Side-chain replacements in a minibinder against glucokinase

Target, glucokinase: MIPGNMAEYSIGLDLGGTNLRAAAIDRNGMMLDKISGETEFSAGRDAVLSDIAAAISKMREKHGTTGLAGIGVGVPGFIRMKEGIISGSNNLPFLENVPVRDDLSRRLGTRVILENDANAAALGEKWIGAGRGVDDLVLLTLGTGIGGGIISCGRIVRGCVGMAGEFGHISVVVNGNPCGCGNQGCLEKHASASAVTAMAKLMRLGDGLSSKDVFDLAKTAGETGDKARHIWKVVGEALGMMMAILINTFNFPLYLLSGGMLPAWELFEPHMTRVAKERSFTFRATLTETRIAQATLGNEAGLYGAAYLPWIEQ

Starting binder: MKESTKKELKEALEREAEALNFSSYNIYASDKKVGKMVRRLFPNLTDEEFEEHMNFAVIVMIEMD

Here is the predicted structure of the unmutated complex.
């Protein structure tokens, strides 16, 4: 047996708003090592890129360069793949139009694969999560905003400039809530954690309530509980409209939901499934072939997906 | 709120629902439309009273939906 003479692991890094996580993961998806940390965005672009490169370099030194299949990095925003440039990252404005792929590759002395965070999460679920064994799936991530990833024939659908899967900005309500993107009725304005907070305020349930607060209030009796349960009904119905759109568009066997709102699944899912059935002839015709389900990797999906990139990119 | 005021507001919401095309999906539009109706029906409300009327209206609209 000659351990270490073949590619045995990859390194994935997931960059969040105020933190980063990196992992060494073997070819079978087993976590060999993980670090989690904060990065000081106030220290500037070069400091953040250096923190990313340092985390990856430290893992590579620890686990060995010879066995490394490659390095994948998941980031918020859209990736112009030809240039390796991030755009549209409201959470990390200092990385806007920065050639992150080439900069990190130079610092690390090897090619780095960039991917969008939602696409990376979809890849993670496909690799070892709820999408294992499925080559055609959609993932929706339900957080402060709504992200999406599309896998078709085992591959990420990126679009011409990395903007495929912007499901959060597809209208599900004609003349619906105004959105900062300039549209009206975006799924994000009706079904995100931010939308839950906004609905709670307008329904006089409370100001500044998190989606967890509204979830907890939905367990109470009386008017407070009625309002909270109604918010989850609205969330479910908006998601049901989106599912009907996706199912009619793709006819895929699997549609996954992830993100911090999943604890409220039992409150919103019945409304989602009801509306998806009402609005999608394709769903009604394929109930035994089509599943809407919870993703299973939680907040680590993007990290696994980033680590998967070297195994599926040639 | 008095029970007679609740009855009046509930009847107004039921009467106006189809004509105003109320929608819980569009919280901003519903809040604005109902607020205008409440101010029209009860023109002398204090801000505190207005919010009390709006809170009751929300409950009625949830029941109607």

All structures and outcomes here come from computational prediction, and none has been measured.

With the starting binder as the baseline, what do E51A and M54F do? Predicted affinity falls sharply. Both positions lie in the binder's third helix, where E51 forms a salt bridge with target R204 and M54 rests against the same arginine. Alanine removes the charge, and phenylalanine puts a rigid ring in place of a flexible chain. The mutant cannot be placed reliably on the target, and either replacement could be responsible.

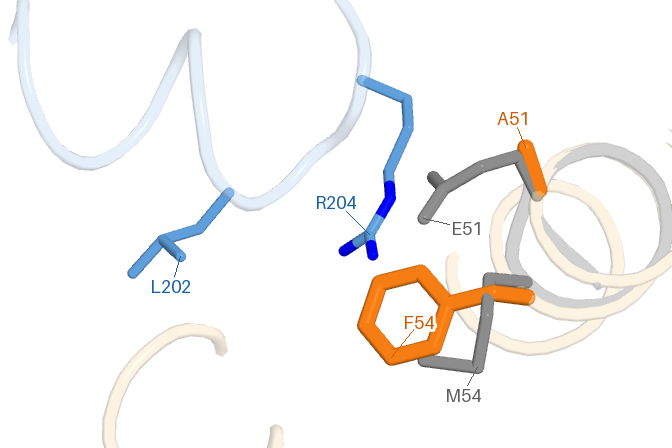
E51A and M54F overlaid on the baseline pose near target L202 and R204, with old side chains gray, new ones orange and target residues blue. In every panel, a dashed line is a polar contact in that particular model; the text counts only contacts that most of the models share.

What about M54Y alone? It is computed to be unfavorable, and the binding pose becomes uncertain. Since binder E51 is retained, position 54 matters in itself. Methionine may mold to target R204 more easily than an aromatic ring can.

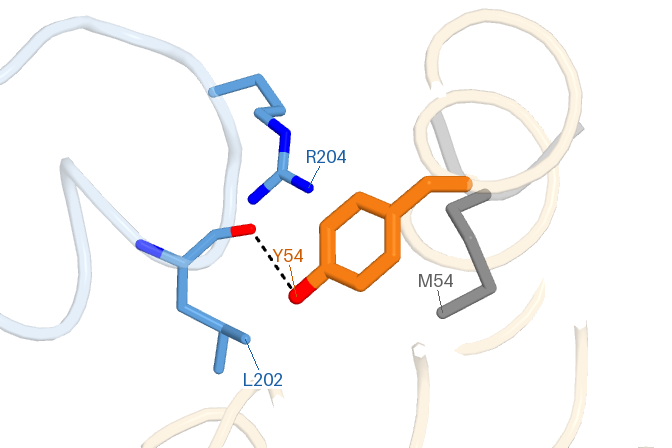
M54Y beside target L202 and R204.

How does a mutant with Y28I, D31E and N55D fare? Its predicted affinity drops steeply, and no clear pose emerges. In the baseline's second helix, Y28 lies against target N177, P178 and L202, while D31 touches target L202 and pairs with R204. In the third, N55 hydrogen-bonds to target K227. The lost ring, the longer acid or the added charge could each disturb this arrangement.

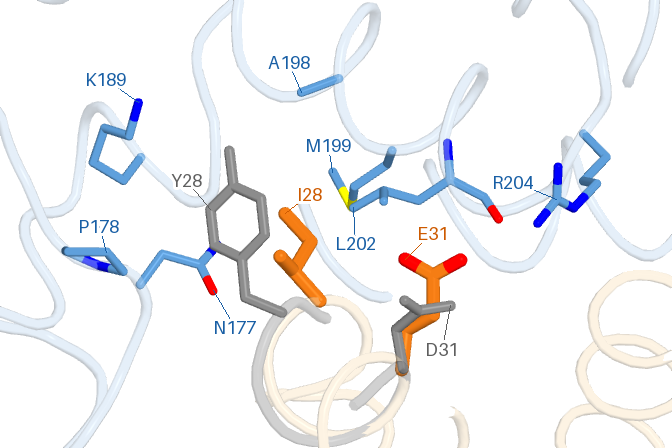
Y28I and D31E among target N177, P178, L202 and R204.

What happens when Y28I comes with N26Y and I62T instead? The combination is computed to be strongly unfavorable, with no dependable pose. Binder loop residue N26 ordinarily bonds to the backbone of target N175 and touches G176, where tyrosine may be too bulky. Binder I62, in the third helix, nestles against target M203, K227 and H230, and threonine offers them less nonpolar surface. The separate effects are unresolved.

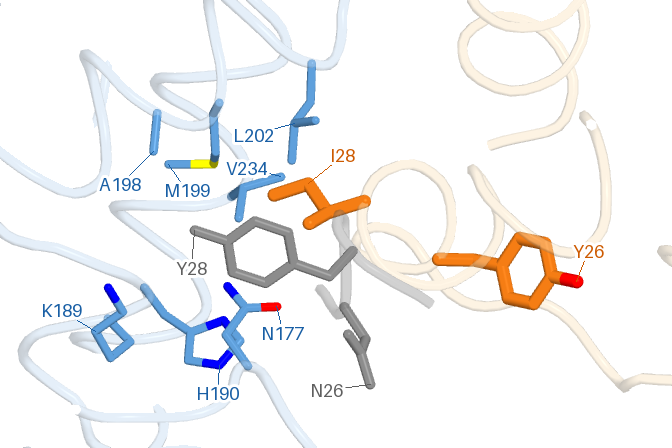
Y28I and N26Y overlaid on the baseline pose near target N177, K189, H190 and L202.

How do E51D and I59P affect the third helix's interface? Predicted affinity falls far below the baseline, and the binder's placement is unclear. Aspartate keeps the charge but has less reach toward target R204. Binder I59 leans on target E223 and K227, and proline, lacking a backbone amide hydrogen, may also distort the helix.

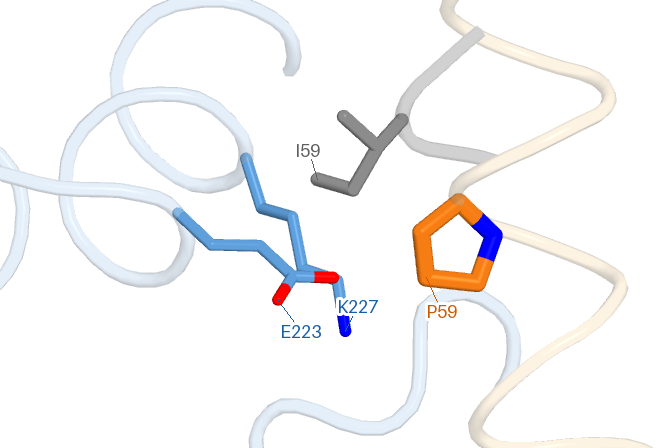
I59P next to target E223 and K227.

And if E51D is paired with V58R? This too is computed to be highly unfavorable, leaving the pose in doubt. Binder V58 sits against target M203 and K227. Arginine would bring bulk and positive charge close to target K227 and R204, a plausible mismatch, although the shortened acid may contribute as well.

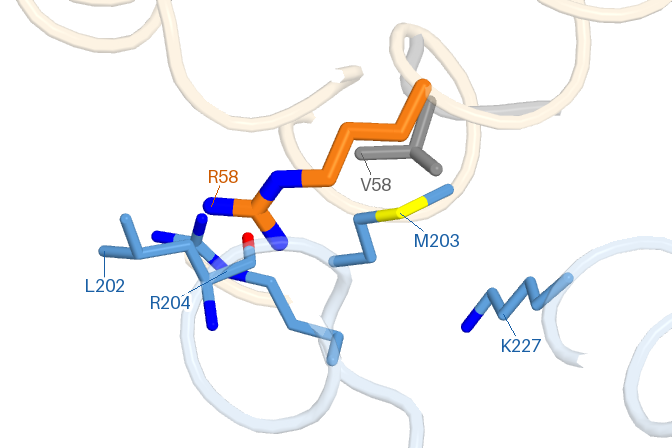
V58R overlaid on the baseline pose among target L202, M203, R204 and K227.

What follows from D31L, E51N and I62F together? There is a large fall in predicted affinity, without a trustworthy pose. Both binder acids that pair with target R204 become neutral, and a ring must fit where isoleucine meets target M203, K227 and H230. Lost attraction and crowding are both possible causes.

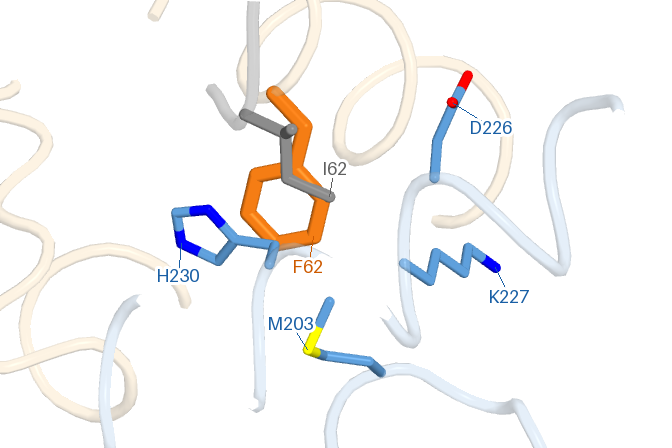
I62F near target M203, D226, K227 and H230.

How does I62F do alongside Y25F? The pair is computed to be very unfavorable, and its position on the target is unresolved. Binder loop residue Y25 contacts target V173 and E237 and bonds through its backbone to target H190. Phenylalanine removes only the hydroxyl, but the cost of that cannot be separated from the added bulk at binder position 62.

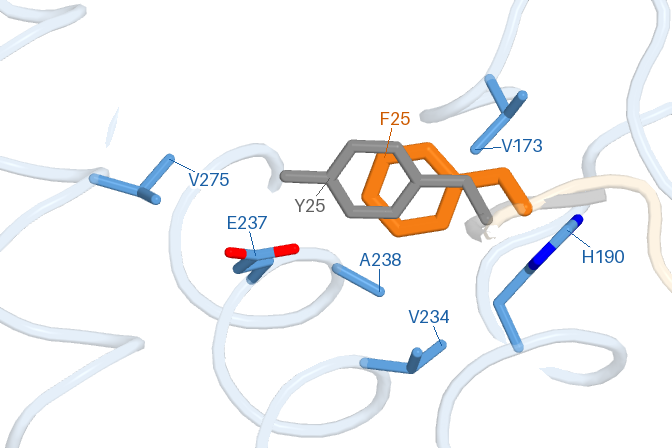
Y25F among target V173, H190, V234 and E237.

What is the effect of A29Q, N55S and D65E? Predicted affinity rises, and this mutant becomes the baseline. Binder S55 keeps the hydrogen bond to target K227 and adds contact with R204, perhaps because a smaller side chain allows a closer approach. At the binder's terminus, E65 hydrogen-bonds to target H230, whereas D65 rested on that histidine and formed a salt bridge with target K233. Binder position 29, in the second helix, has no persistent contact before or after. No single replacement can be given the credit.

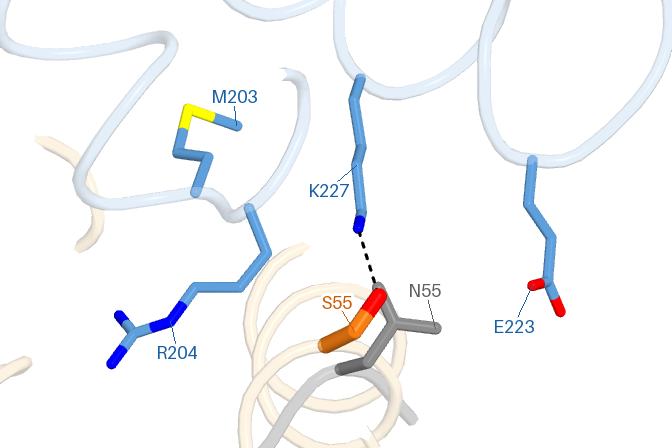
N55S near target M203, R204, E223 and K227.

What does S24T do in the loop before the second helix? Predicted affinity rises sharply, and the replacement is carried forward. Serine hydrogen-bonds to target H230, while threonine, with its extra methyl group, packs against it. Nearby, binder Y28 gains contact and a hydrogen bond with target K189, and binder Q29 bonds to the backbone of target G176, although binder N26 loses its bond to target N175. The branched side chain may settle the loop so that its neighbors fit better.

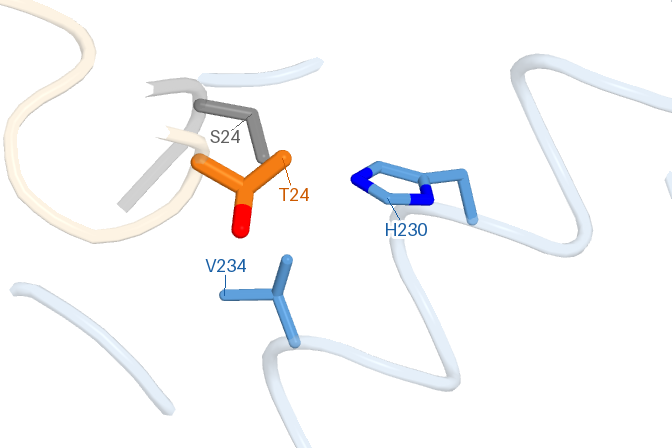
S24T beside target H230 and V234.

What if T24S is combined with Y28M? The result is computed to be strongly unfavorable. Binder M28 still touches target N177 and P178, but lacks tyrosine's contacts with target K189, A198 and L202, including the hydrogen bond. Binder I27 gains contact with target M199, yet it and Q29 lose their bonds to target N177 and G176, respectively. Although serine still touches target H230, restoring it undoes a large gain, so methionine's share is uncertain.

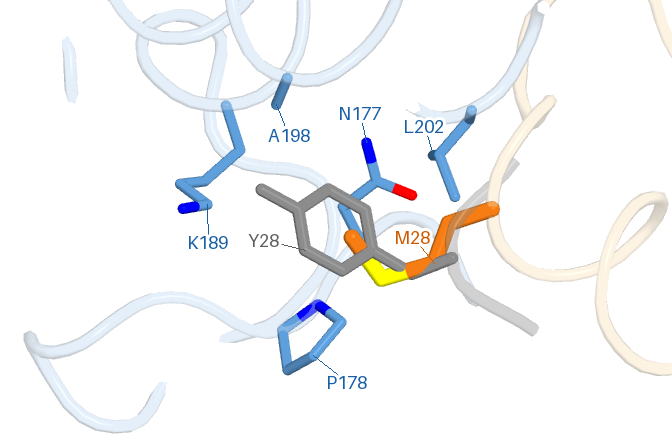
Y28M among target N177, P178, K189, A198 and L202.

How does the second helix respond to I27M, Q29I and D31Q? Predicted affinity falls a long way. Binder M27 keeps contact with target M203 but loses L202 and the bond to N177. Binder I29 has no polar side chain to offer target G176. Binder Q31 hydrogen-bonds to target R204 and the L202 backbone, but cannot form a salt bridge. Binder Y28 also loses its bond to target K189, and binder T24 leaves target H230, suggesting a disturbance across the patch.

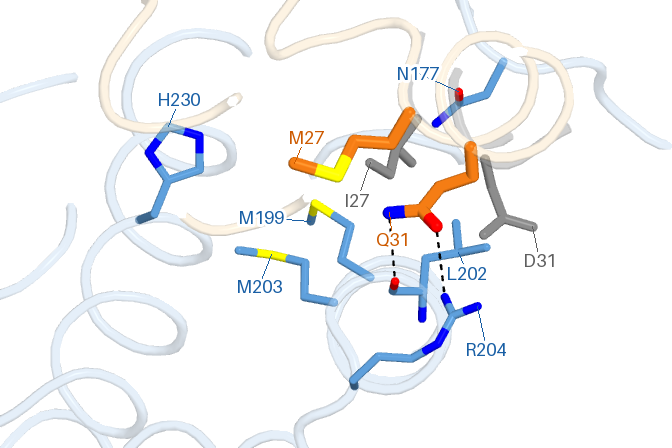
I27M and D31Q near target N177, L202, M203 and R204.

Where do N26L and S55R leave the design? They are computed to be highly unfavorable, and no reliable pose is found. Binder N26 only grazes target N175 and N177, so its contacts explain little, though asparagine may help shape the loop. Replacing binder S55 with arginine puts a large cation beside target R204 and K227, which could repel it.

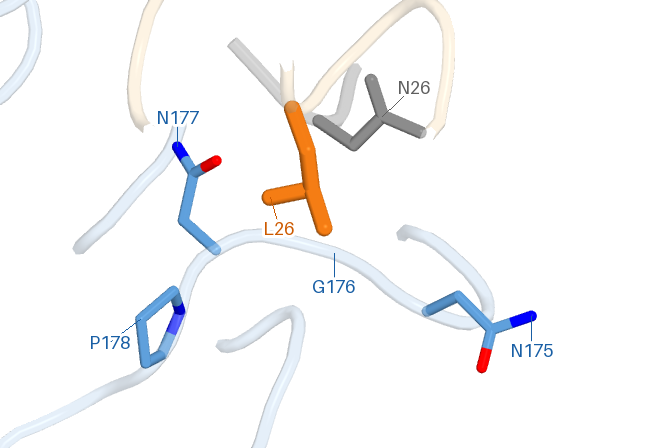
N26L beside target N175, G176, N177 and P178.

What comes of Y25L, I27L and Y28E? Predicted affinity drops greatly. Binder L25 touches target V173 and V234 but gives up tyrosine's hydrogen bond to E237. Binder L27 reaches target M199 as well as L202 and M203, but loses the bond to N177. Binder E28 keeps only target N177 and L202, forming no salt bridge with K189 despite its charge. The bond from binder Q29 to target G176 also disappears, so the remaining packing seems unable to offset the lost polar contacts.

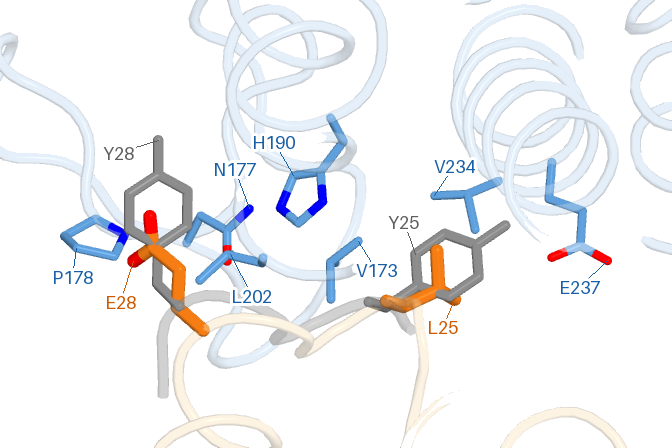
Y25L and Y28E among target V173, N177, L202, V234 and E237.

What do K10R, in the first helix, and F22I, in the following loop, bring? They are computed to be favorable, and both join the baseline. Neither position makes lasting contact with the target before or after, so the contacts do not explain the gain. An effect on the binder's own fold is possible.

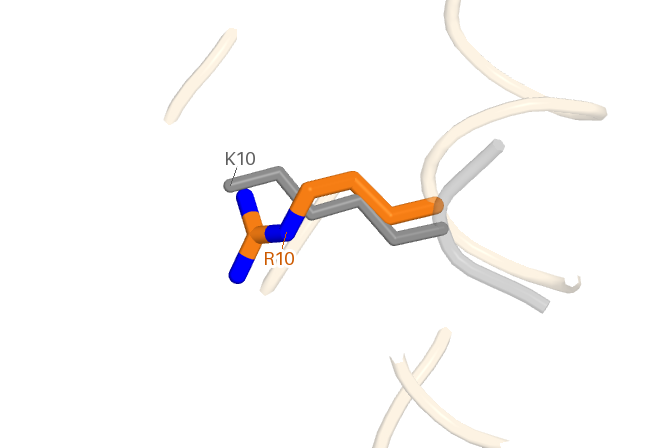
K10R, with no target residue close enough to be drawn.

How do N26H and I62T compare with this baseline? Predicted affinity falls steeply, and the pose is poorly defined. Histidine puts a ring where binder N26 meets target G176, while threonine shrinks the nonpolar side chain facing target M203, K227 and H230. Both mutants containing I62T also alter binder position 26, so the two effects remain entangled.

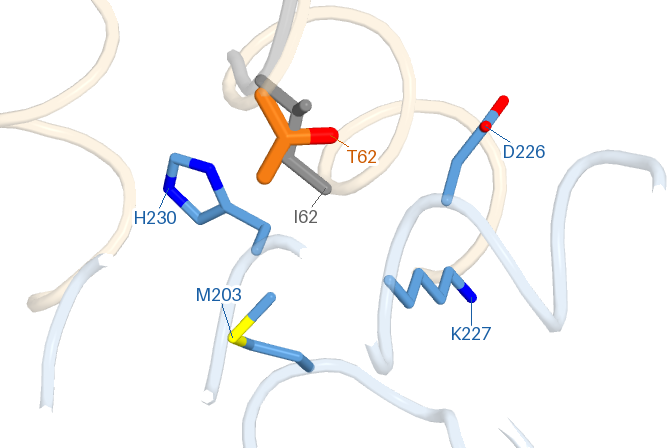
I62T overlaid on the baseline pose near target M203, D226, K227 and H230.

What does I27Y do by itself? It is computed to be strongly unfavorable. Tyrosine keeps contact with target L202 and the bond to N177, adds packing on target N177, A198 and M199, and makes new hydrogen bonds to target N177 and the K189 backbone. However, binder positions 27 and 62 both lose target M203, which binder T24 now touches. The ring may shift the fit around that methionine at a cost the extra contacts cannot repay.

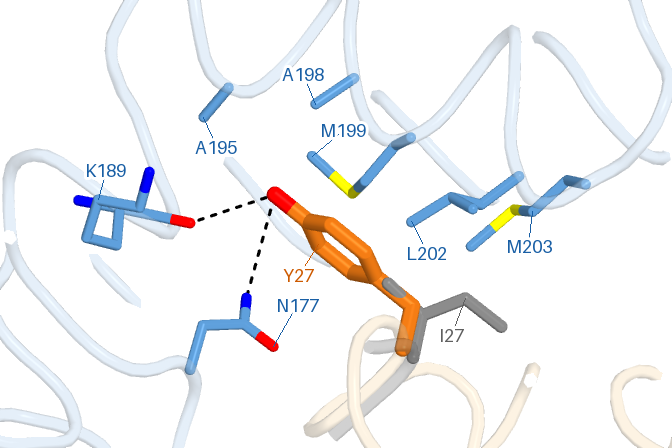
I27Y among target N177, K189, A198, M199, L202 and M203.

The best design overall carries K10R, F22I, S24T, A29Q, N55S and D65E. Its interface is confidently modelled, and its predicted affinity is far above that of the start.

Final binder: MKESTKKELREALEREAEALNISTYNIYQSDKKVGKMVRRLFPNLTDEEFEEHMSFAVIVMIEME

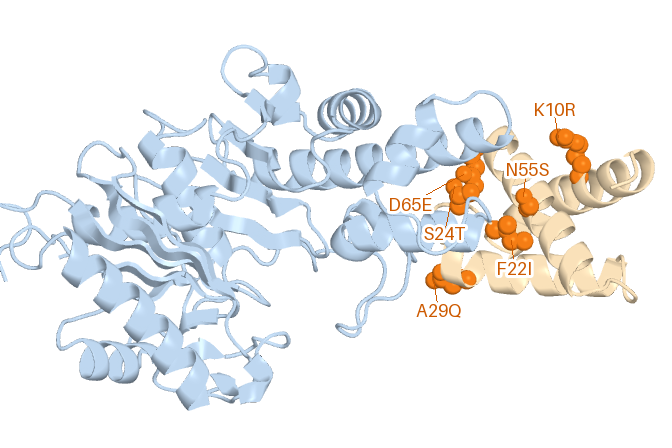
The whole final complex, with the target pale blue, the binder pale orange and side chains that differ from the start as orange spheres.

Against this target, the predictions favor branched nonpolar side chains at binder positions 27, 58 and 62 around target M203, with binder I59 resting on target E223 and K227. They favor acids at binder positions 31 and 51 and a flexible methionine at 54 to meet target R204, and a small polar residue at binder position 55 beside target K227. The preferred design also has tyrosines at 25 and 28, hydrogen-bonded to target E237 and K189, and polar residues at binder positions 29 and 65 that reach target G176 and H230.

The clearest preferences come from single replacements in the binder: use threonine at 24 against target H230, and avoid tyrosine at 27 or 54. More tentatively, the combined mutants argue against shortening or neutralizing the acids that face target R204, removing the rings at binder positions 25 and 28, or introducing bulk at 26, arginine at 55 or 58, proline at 59, or threonine or phenylalanine at 62.